Mutating a minibinder against a DUF6714 family protein

The starting design is a 65-residue minibinder with three helices. It sits against a largely helical surface of a DUF6714 family protein from Ideonella azotifigens, whose sequence here may represent a single domain.

Target sequence: MPDPIEGILHDPKCPECSELVNDLQSTPCCVGGELIRKLYQELSHLSATGWMWILPIYLRYCLSDEAIYNRFETEFLIFNLSPNEIFKGDVRGRLAFITDDQLQVLIDLLIWLHSDEYWEDRWGGRIMAGVDFLTKLKADRLA

Starting design: MSEEEKEKRRKSRLKLYKAILPKMKAPASREVLEEEIERLENGEDDPDTVIDKFRDKAIYAFENN

Backbone model:
């Protein structure tokens, strides 16, 4: 976990960000899945640094057998990667430190999720909107 | 699962993976699909490990940048 912990917050003065700090401080020895089960609804409160820290932990949990039974954590990942118009700037900010290779891996993962019968049926349109958003983000970086 | 059902599933998966392969841009993602397509074309398929392979490649990209 990054130090100082306040560096992972999108806005340290926001009350919801204060709750995130309290959650992280109350679970400092949590590993992988337990951490994600506590934090998945709070991904929008993380800074770019926070996202770089959490993403590998999040990905390890979201694609596990354990996560398949609940599936909420994967849904929130999809939602945070496929913003509606008013939140696109926020998501670009949270992804500011992600490399182009890492970004392409996320795009390909969303394409894989879209090929899955359950995820295509439930969130297929939202997943493909995320693919389009991240593809454009990657293309804009190269320009 | 009957042998007939296994063969139908294998063909369905092969068609799916061939359809999505051109959409995958990361070399790691393409490698996972190309390997699995080869196994399915040879009539050999282990249990559903493709998602595990994608997960491992994605995590590796974030842990080793």

The binder's first helix and the loop after it lie along target Gln104, Asp108, Ile111, Trp112 and Ser115, and its second helix touches Asp108. Its third helix runs from target Trp112 past Leu63 and Arg60 to a mostly nonpolar pocket around Pro56 and Leu59. All structures and effects described here come from a prediction model rather than measurement, and may not reflect real binding. Each variant mutates the binder and is compared with the current lead, which at first is the starting design.

1. Problem: What does F62A, near the end of helix 3, do to the complex? Solution: It is predicted to destabilize the complex greatly, and the starting design stays. Binder Phe62 fills a pocket formed by target Met52, Leu55, Pro56, Leu59, Ile98, Gln102 and Leu106. With alanine, the model cannot place the binder reliably, probably because a methyl group leaves most of that greasy space empty.

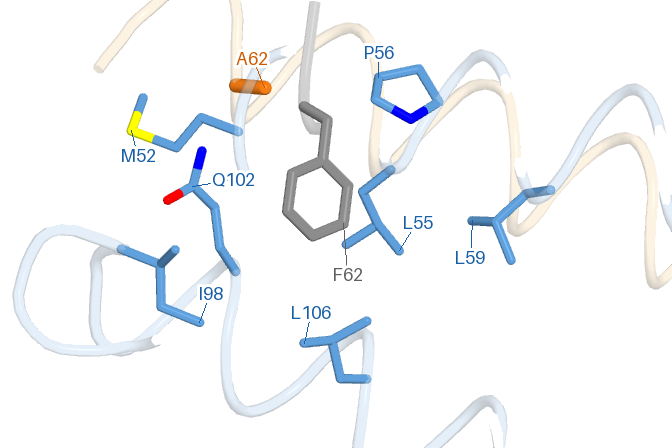
F62A beside target Met52, Leu55, Pro56, Leu59, Ile98, Gln102 and Leu106, with the old side chain gray, the new one orange and target residues blue, as in all the close-ups. In every panel, a dashed line is a polar contact in that particular model; some don't hold up in repeat predictions, and the text doesn't count them.

2. Problem: How does S29Y/A61V, in helices 2 and 3, fare? Solution: Predicted binding is improved, and this variant becomes the current lead. Binder Tyr29 rests against target Asp108 but gives up the serine's hydrogen bond to it. Where Ala61 made a backbone hydrogen bond to target Gln102, Val61 nestles against Asp101, Gln102 and Val105, while binder Asn65 draws back from Gln102. Extra buried surface may explain the gain, though neither mutation can be credited alone.

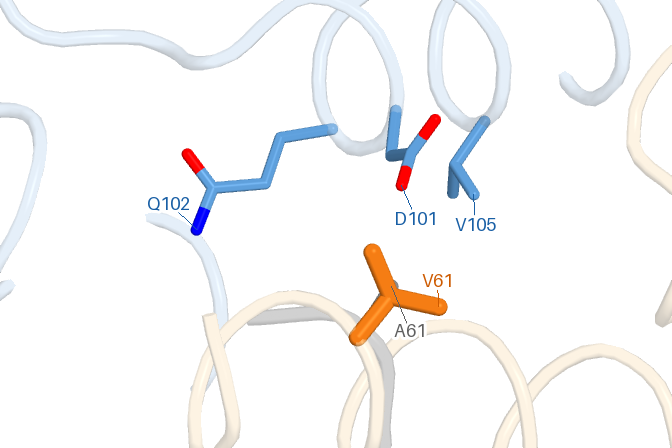
A61V with target Asp101, Gln102 and Val105.

3. Problem: What follows from R55T/F62Q, both in helix 3? Solution: The variant is far less likely to bind, by the model, and is dropped. In the current lead, binder Arg55 lies along target Arg60 and Leu63 and hydrogen bonds to the Leu63 backbone, while Phe62 occupies its pocket. The variant has no dependable placement. Threonine's short reach and glutamine's polarity could both contribute.

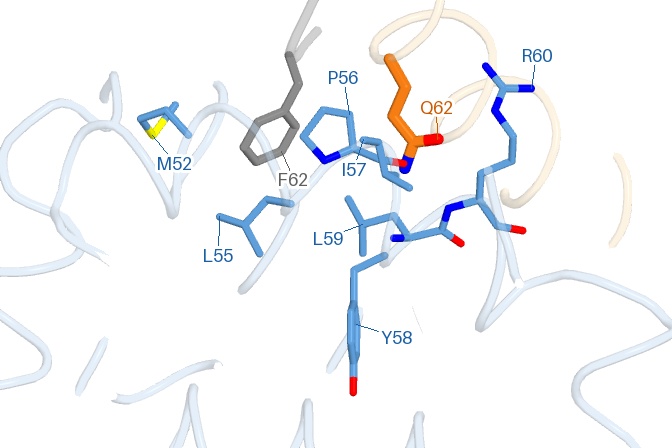
F62Q, with the variant laid onto the earlier design's pose, near target Met52, Leu55, Pro56, Leu59 and Arg60.

4. Problem: How does the model respond to R55W in helix 3? Solution: Predicted binding is sharply reduced, so the current lead stands. Binder Trp55 touches target Leu59, Cys62, Leu63 and Leu109, but arginine's contact with Arg60 and its hydrogen bond to the Leu63 backbone are gone. New nonpolar contact apparently does not make up for them.

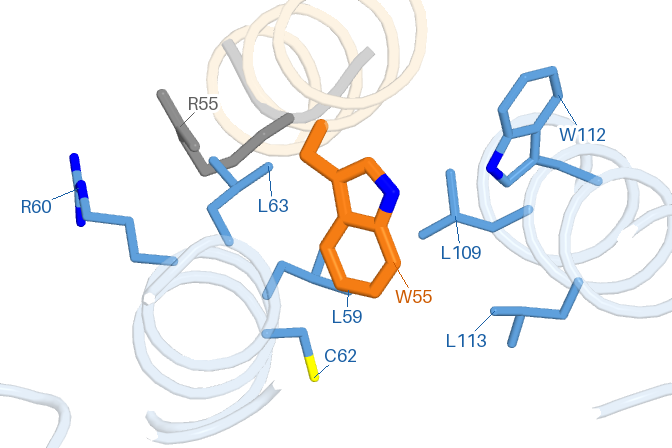
R55W among target Leu59, Arg60, Cys62, Leu63 and Leu109.

5. Problem: And what of R55K at the same position? Solution: This mutation is predicted to destabilize the complex severely and is not kept. Binder Lys55 preserves the positive charge and still lies against target Arg60 and Leu63, yet lacks the hydrogen bond to the Leu63 backbone. Tryptophan lacks it too, which suggests that the position depends on the reach and bonding geometry of arginine's guanidinium group.

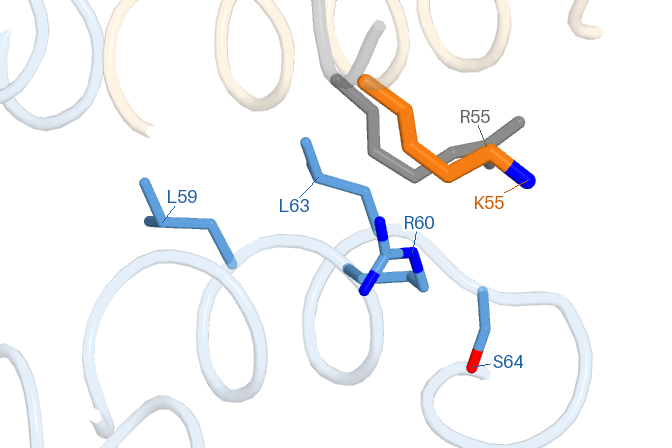
R55K beside target Leu59, Arg60, Leu63 and Ser64.

6. Problem: What is the effect of V50P, early in helix 3? Solution: By the model, the variant is much less likely to bind, and it is set aside. Binder Pro50 touches target Trp112 just as valine does, and binder Phe62 and Asn65 even gain contacts with target Gln102. The contacts do not explain the loss. Proline has no backbone NH and restricts the chain, so it may disturb the helix.

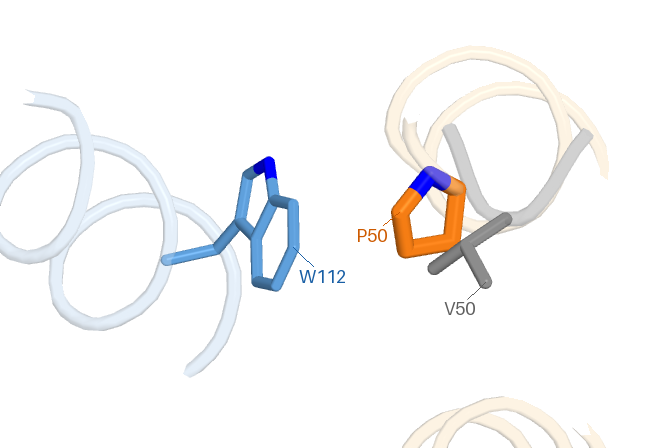
V50P next to target Trp112.

7. Problem: What happens with F54Y in helix 3? Solution: Predicted binding is greatly reduced, and phenylalanine stays. Binder Phe54 leans on target Trp112, whereas the tyrosine variant cannot be positioned with any certainty. The only addition is a hydroxyl, which may be too bulky or too costly to bury in this nonpolar spot.

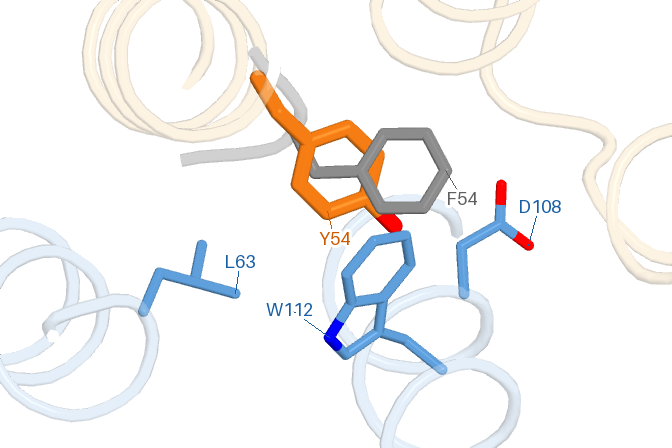
F54Y with target Leu63, Asp108 and Trp112.

8. Problem: How does K25H/N65L, in the first loop and at the C-terminus, compare? Solution: Predicted binding is essentially unchanged, and neither mutation is adopted. Like lysine, binder His25 touches target Gln104 and hydrogen bonds through its backbone to Asp108, a bond that needs no particular side chain. Binder Leu65 settles against target Gln102, which asparagine only grazes, with no evident benefit.

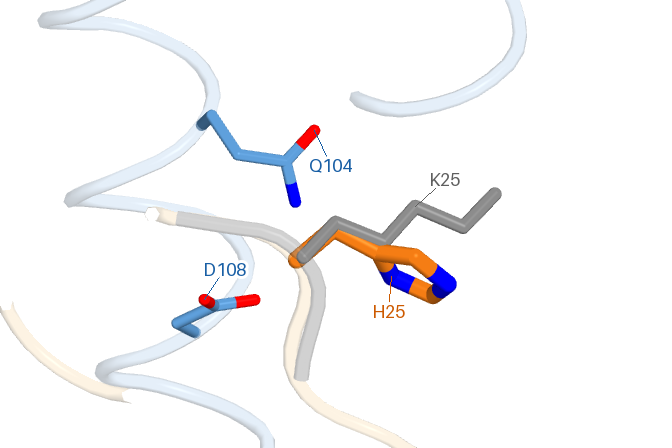
K25H beside target Gln104 and Asp108.

9. Problem: What does L16R in helix 1 do? Solution: It is predicted to stabilize the complex and joins the current lead. Binder Leu16 only brushes target Ser115. Arg16 reaches Trp112, Ser115 and Asp116, hydrogen bonding to the backbones of the first two and to the Ser115 side chain. A long hydrogen bond donor seems well suited to the oxygens exposed where this target helix ends.

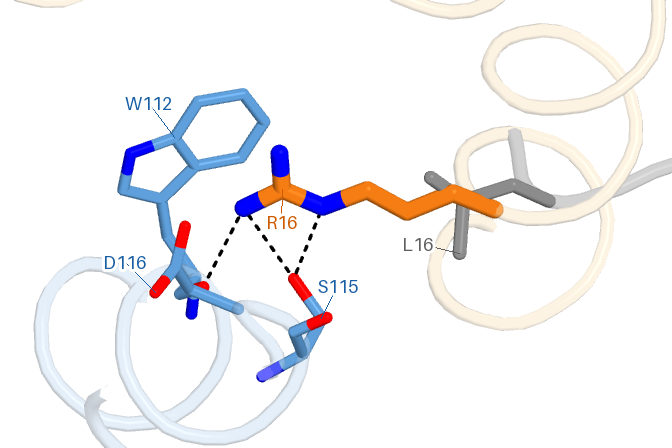
L16R with target Trp112, Ser115 and Asp116.

10. Problem: What comes of Y17N/F62Y, in helices 1 and 3? Solution: The variant is less likely to bind, by the model, and is discarded. Binder Asn17 scarcely reaches target Trp112, on which Tyr17 rests. Binder Tyr62 stays in the pocket and hydrogen bonds to the target's Gln102 backbone, but loses touch with Leu106. Binder Arg16 also loses its bond to the target's Ser115 backbone. Either mutation could be responsible.

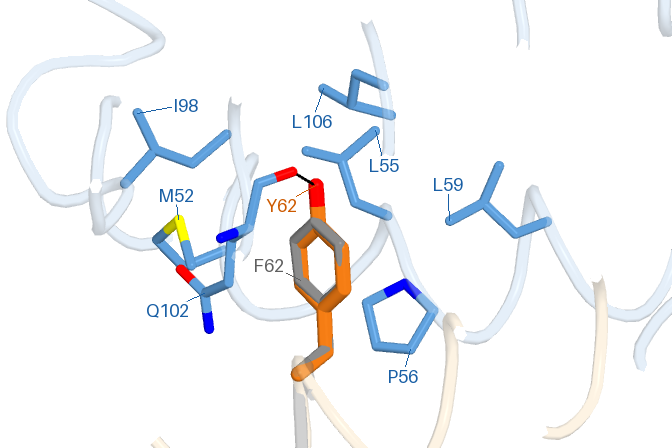
F62Y among target Met52, Leu55, Pro56, Leu59, Ile98, Gln102 and Leu106.

11. Problem: How does A26H, in the loop after helix 1, turn out? Solution: Predicted binding holds about level, so alanine remains. Binder His26 keeps the backbone hydrogen bond to target Asp108, adds a hydrogen bond to Asp101, and touches Gln104 and Val105. Meanwhile, binder Arg16 slips away from target Asp116. These changes may offset each other, or the new contacts may be worth little.

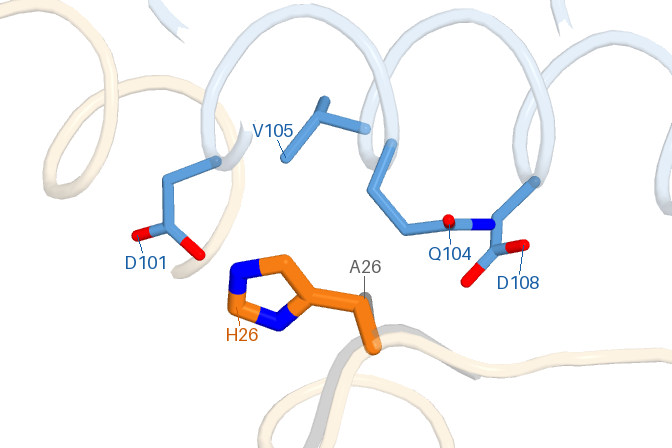
A26H beside target Asp101, Gln104, Val105 and Asp108.

12. Problem: What does V50E/F62Y, toward opposite ends of helix 3, bring? Solution: The pair is predicted to destabilize the complex heavily and is not carried forward. Binder Val50 normally touches target Trp112 and Phe62 fills the pocket, but the model finds no trustworthy arrangement for this variant. Because Tyr62 can fit the pocket in variant 10, a charged glutamate beside Trp112 is a plausible cause, although it is not tested alone.

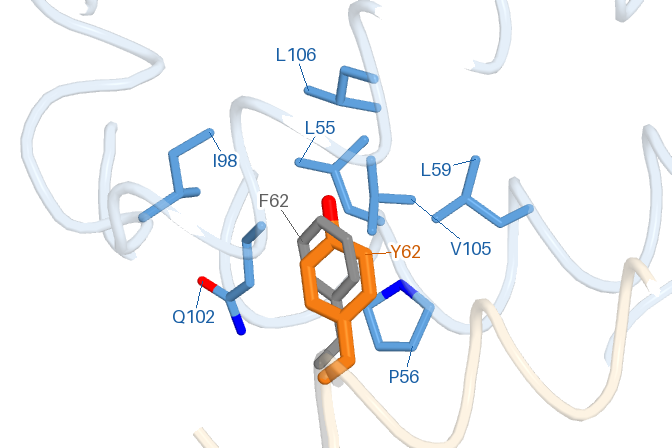
F62Y with target Leu55, Pro56, Leu59, Ile98, Gln102, Val105 and Leu106.

13. Problem: What is the result of F62N in helix 3? Solution: Predicted binding is reduced by a wide margin, and the current lead is retained. Binder Asn62 trades all of phenylalanine's pocket contacts for a hydrogen bond to target Gln102. Binder Val61 loses target Asp101 and Gln102, although Phe54 gains Leu63. A small amide appears to be a poor substitute for a buried ring.

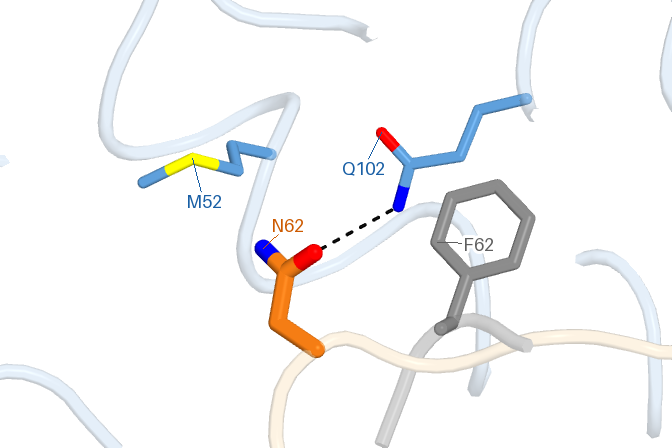
F62N, with the old binder laid onto the new pose, near target Met52 and Gln102.

14. Problem: How does I59L/F62S in helix 3 perform? Solution: The model rates this variant less likely to bind, and it is left behind. Binder Leu59 has no consistent contact, whereas isoleucine touches target Arg60. Binder Ser62 meets only Pro56 of the pocket, while Phe54 picks up target Leu63. The vacated pocket is a likely cause, but the two mutations are not separated.

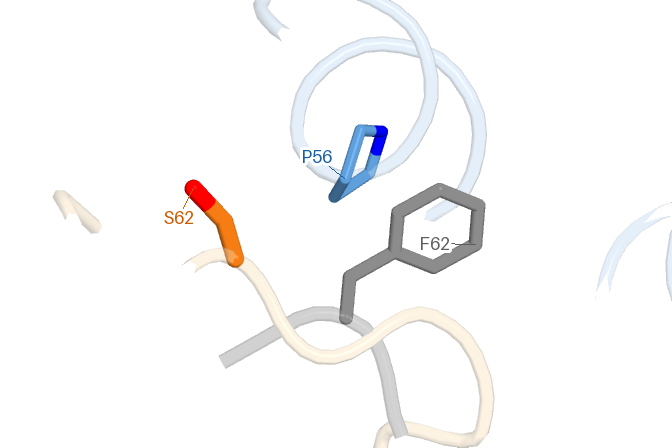
F62S, with the old binder laid onto the new pose, beside target Pro56.

15. Problem: What does F62Q do on its own? Solution: Predicted binding is reduced, so Phe62 stays. Binder Gln62 makes no lasting contact with the pocket that phenylalanine fills, and binder Val61 loses target Asp101. Even a longer polar side chain seems ill matched to these nonpolar walls. The loss is milder than in variant 3, though the current lead has changed since then.

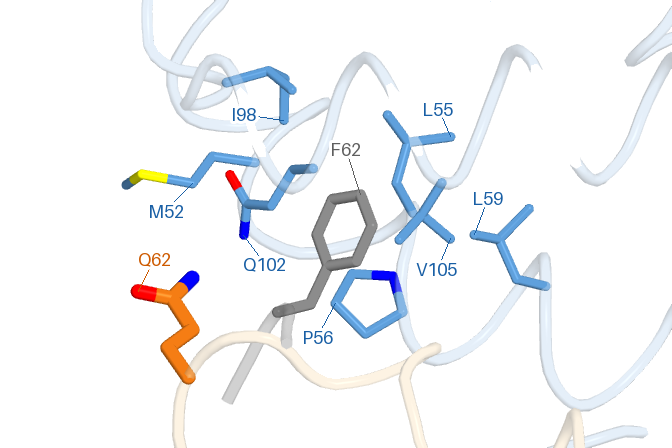
F62Q among target Met52, Leu55, Pro56, Leu59, Ile98, Gln102 and Val105.

16. Problem: What happens with I51R in helix 3? Solution: The variant is more likely to bind, by the model, and becomes the current lead. Just before the mutation, binder Ile51 touches only target Leu63. Arg51 keeps that contact, reaches Ile68 and Trp112, hydrogen bonds to the Leu63 backbone and forms a salt bridge with Asp65. Binder Phe62 also regains target Ile98. Arginine probably fits because its stem covers nonpolar surface while its tip meets an acidic loop.

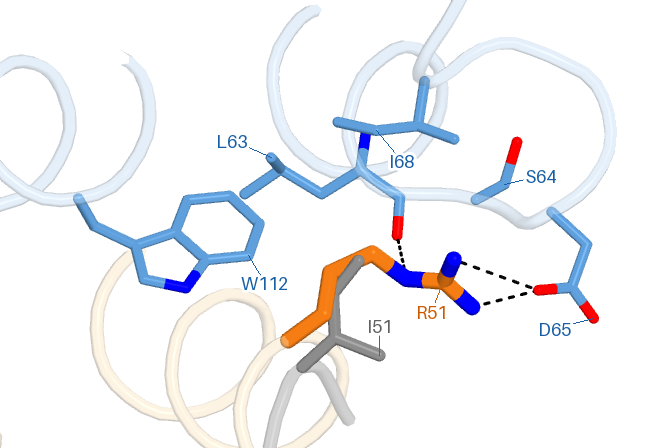
I51R with target Leu63, Ser64, Asp65, Ile68 and Trp112.

17. Problem: How does A58N in helix 3 affect the complex? Solution: Predicted binding is about the same, and the mutation is not kept. Both alanine and asparagine here only skim the target around Leu59 and Val105. Binder Ala26 and Phe54 gain contacts, but Ile59 loses target Arg60, and Arg51 loses its hydrogen bond to target Leu63 and some contact with Asp65. The shifts may roughly cancel.

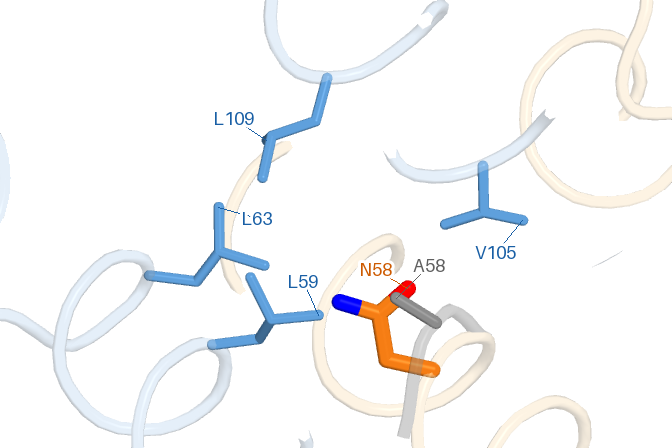
A58N near target Leu59, Leu63, Val105 and Leu109.

18. Problem: What is the effect of Y17M in helix 1? Solution: It is predicted to destabilize the complex, and tyrosine is retained. Binder Met17 sits against target Trp112, which Tyr17 by now only grazes, so the local contact does not explain the loss. The cause may lie farther off: binder Asp52 comes close to the like-charged target Asp65, and binder Arg51 no longer lies snugly against that residue.

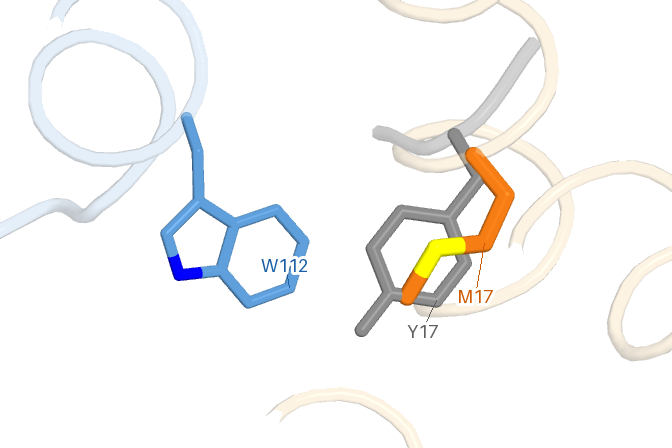
Y17M next to target Trp112.

The best design overall is variant 16, which carries L16R/S29Y/I51R/A61V. It is far more likely to bind than the starting design, by the model, and its interface is predicted with confidence.

Final design: MSEEEKEKRRKSRLKRYKAILPKMKAPAYREVLEEEIERLENGEDDPDTVRDKFRDKAIYVFENN

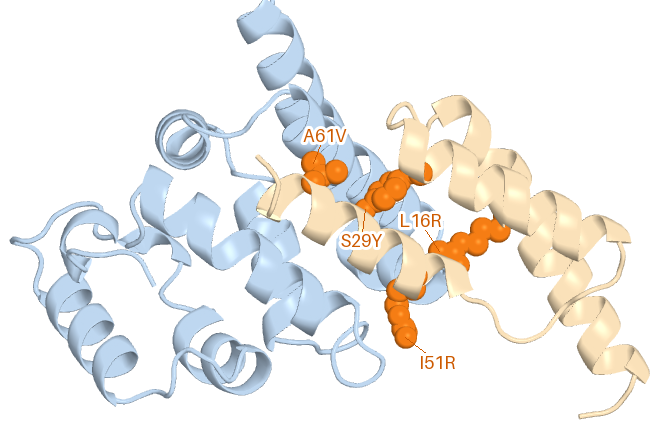
The whole final complex, with the target pale blue, the binder pale orange and the side chains that differ from the start shown as orange spheres.

Against this target, the predictions favor a nonpolar core with arginines at its edges. In the core, binder Phe62 fills the pocket around target Pro56 and Leu59, and Phe54 joins Ile20 and Met24 against target Trp112. At the edges, binder Arg55 and Arg51 hydrogen bond to the target's Leu63 backbone, Arg51 pairs with Asp65, and Arg16 bonds to Trp112 and Ser115. Binder Tyr29 and Val61, favored as a pair, cover the surface around target Val105. Binder positions 25 and 26 grip target Asp108 through their backbones and appear more tolerant of side chain changes.

The predictions argue against small or polar residues at binder position 62, tyrosine at 54, lysine or tryptophan at 55, proline and possibly glutamate at 50, and methionine at 17. They also show that an added contact or a similar side chain does not guarantee that predicted binding will hold.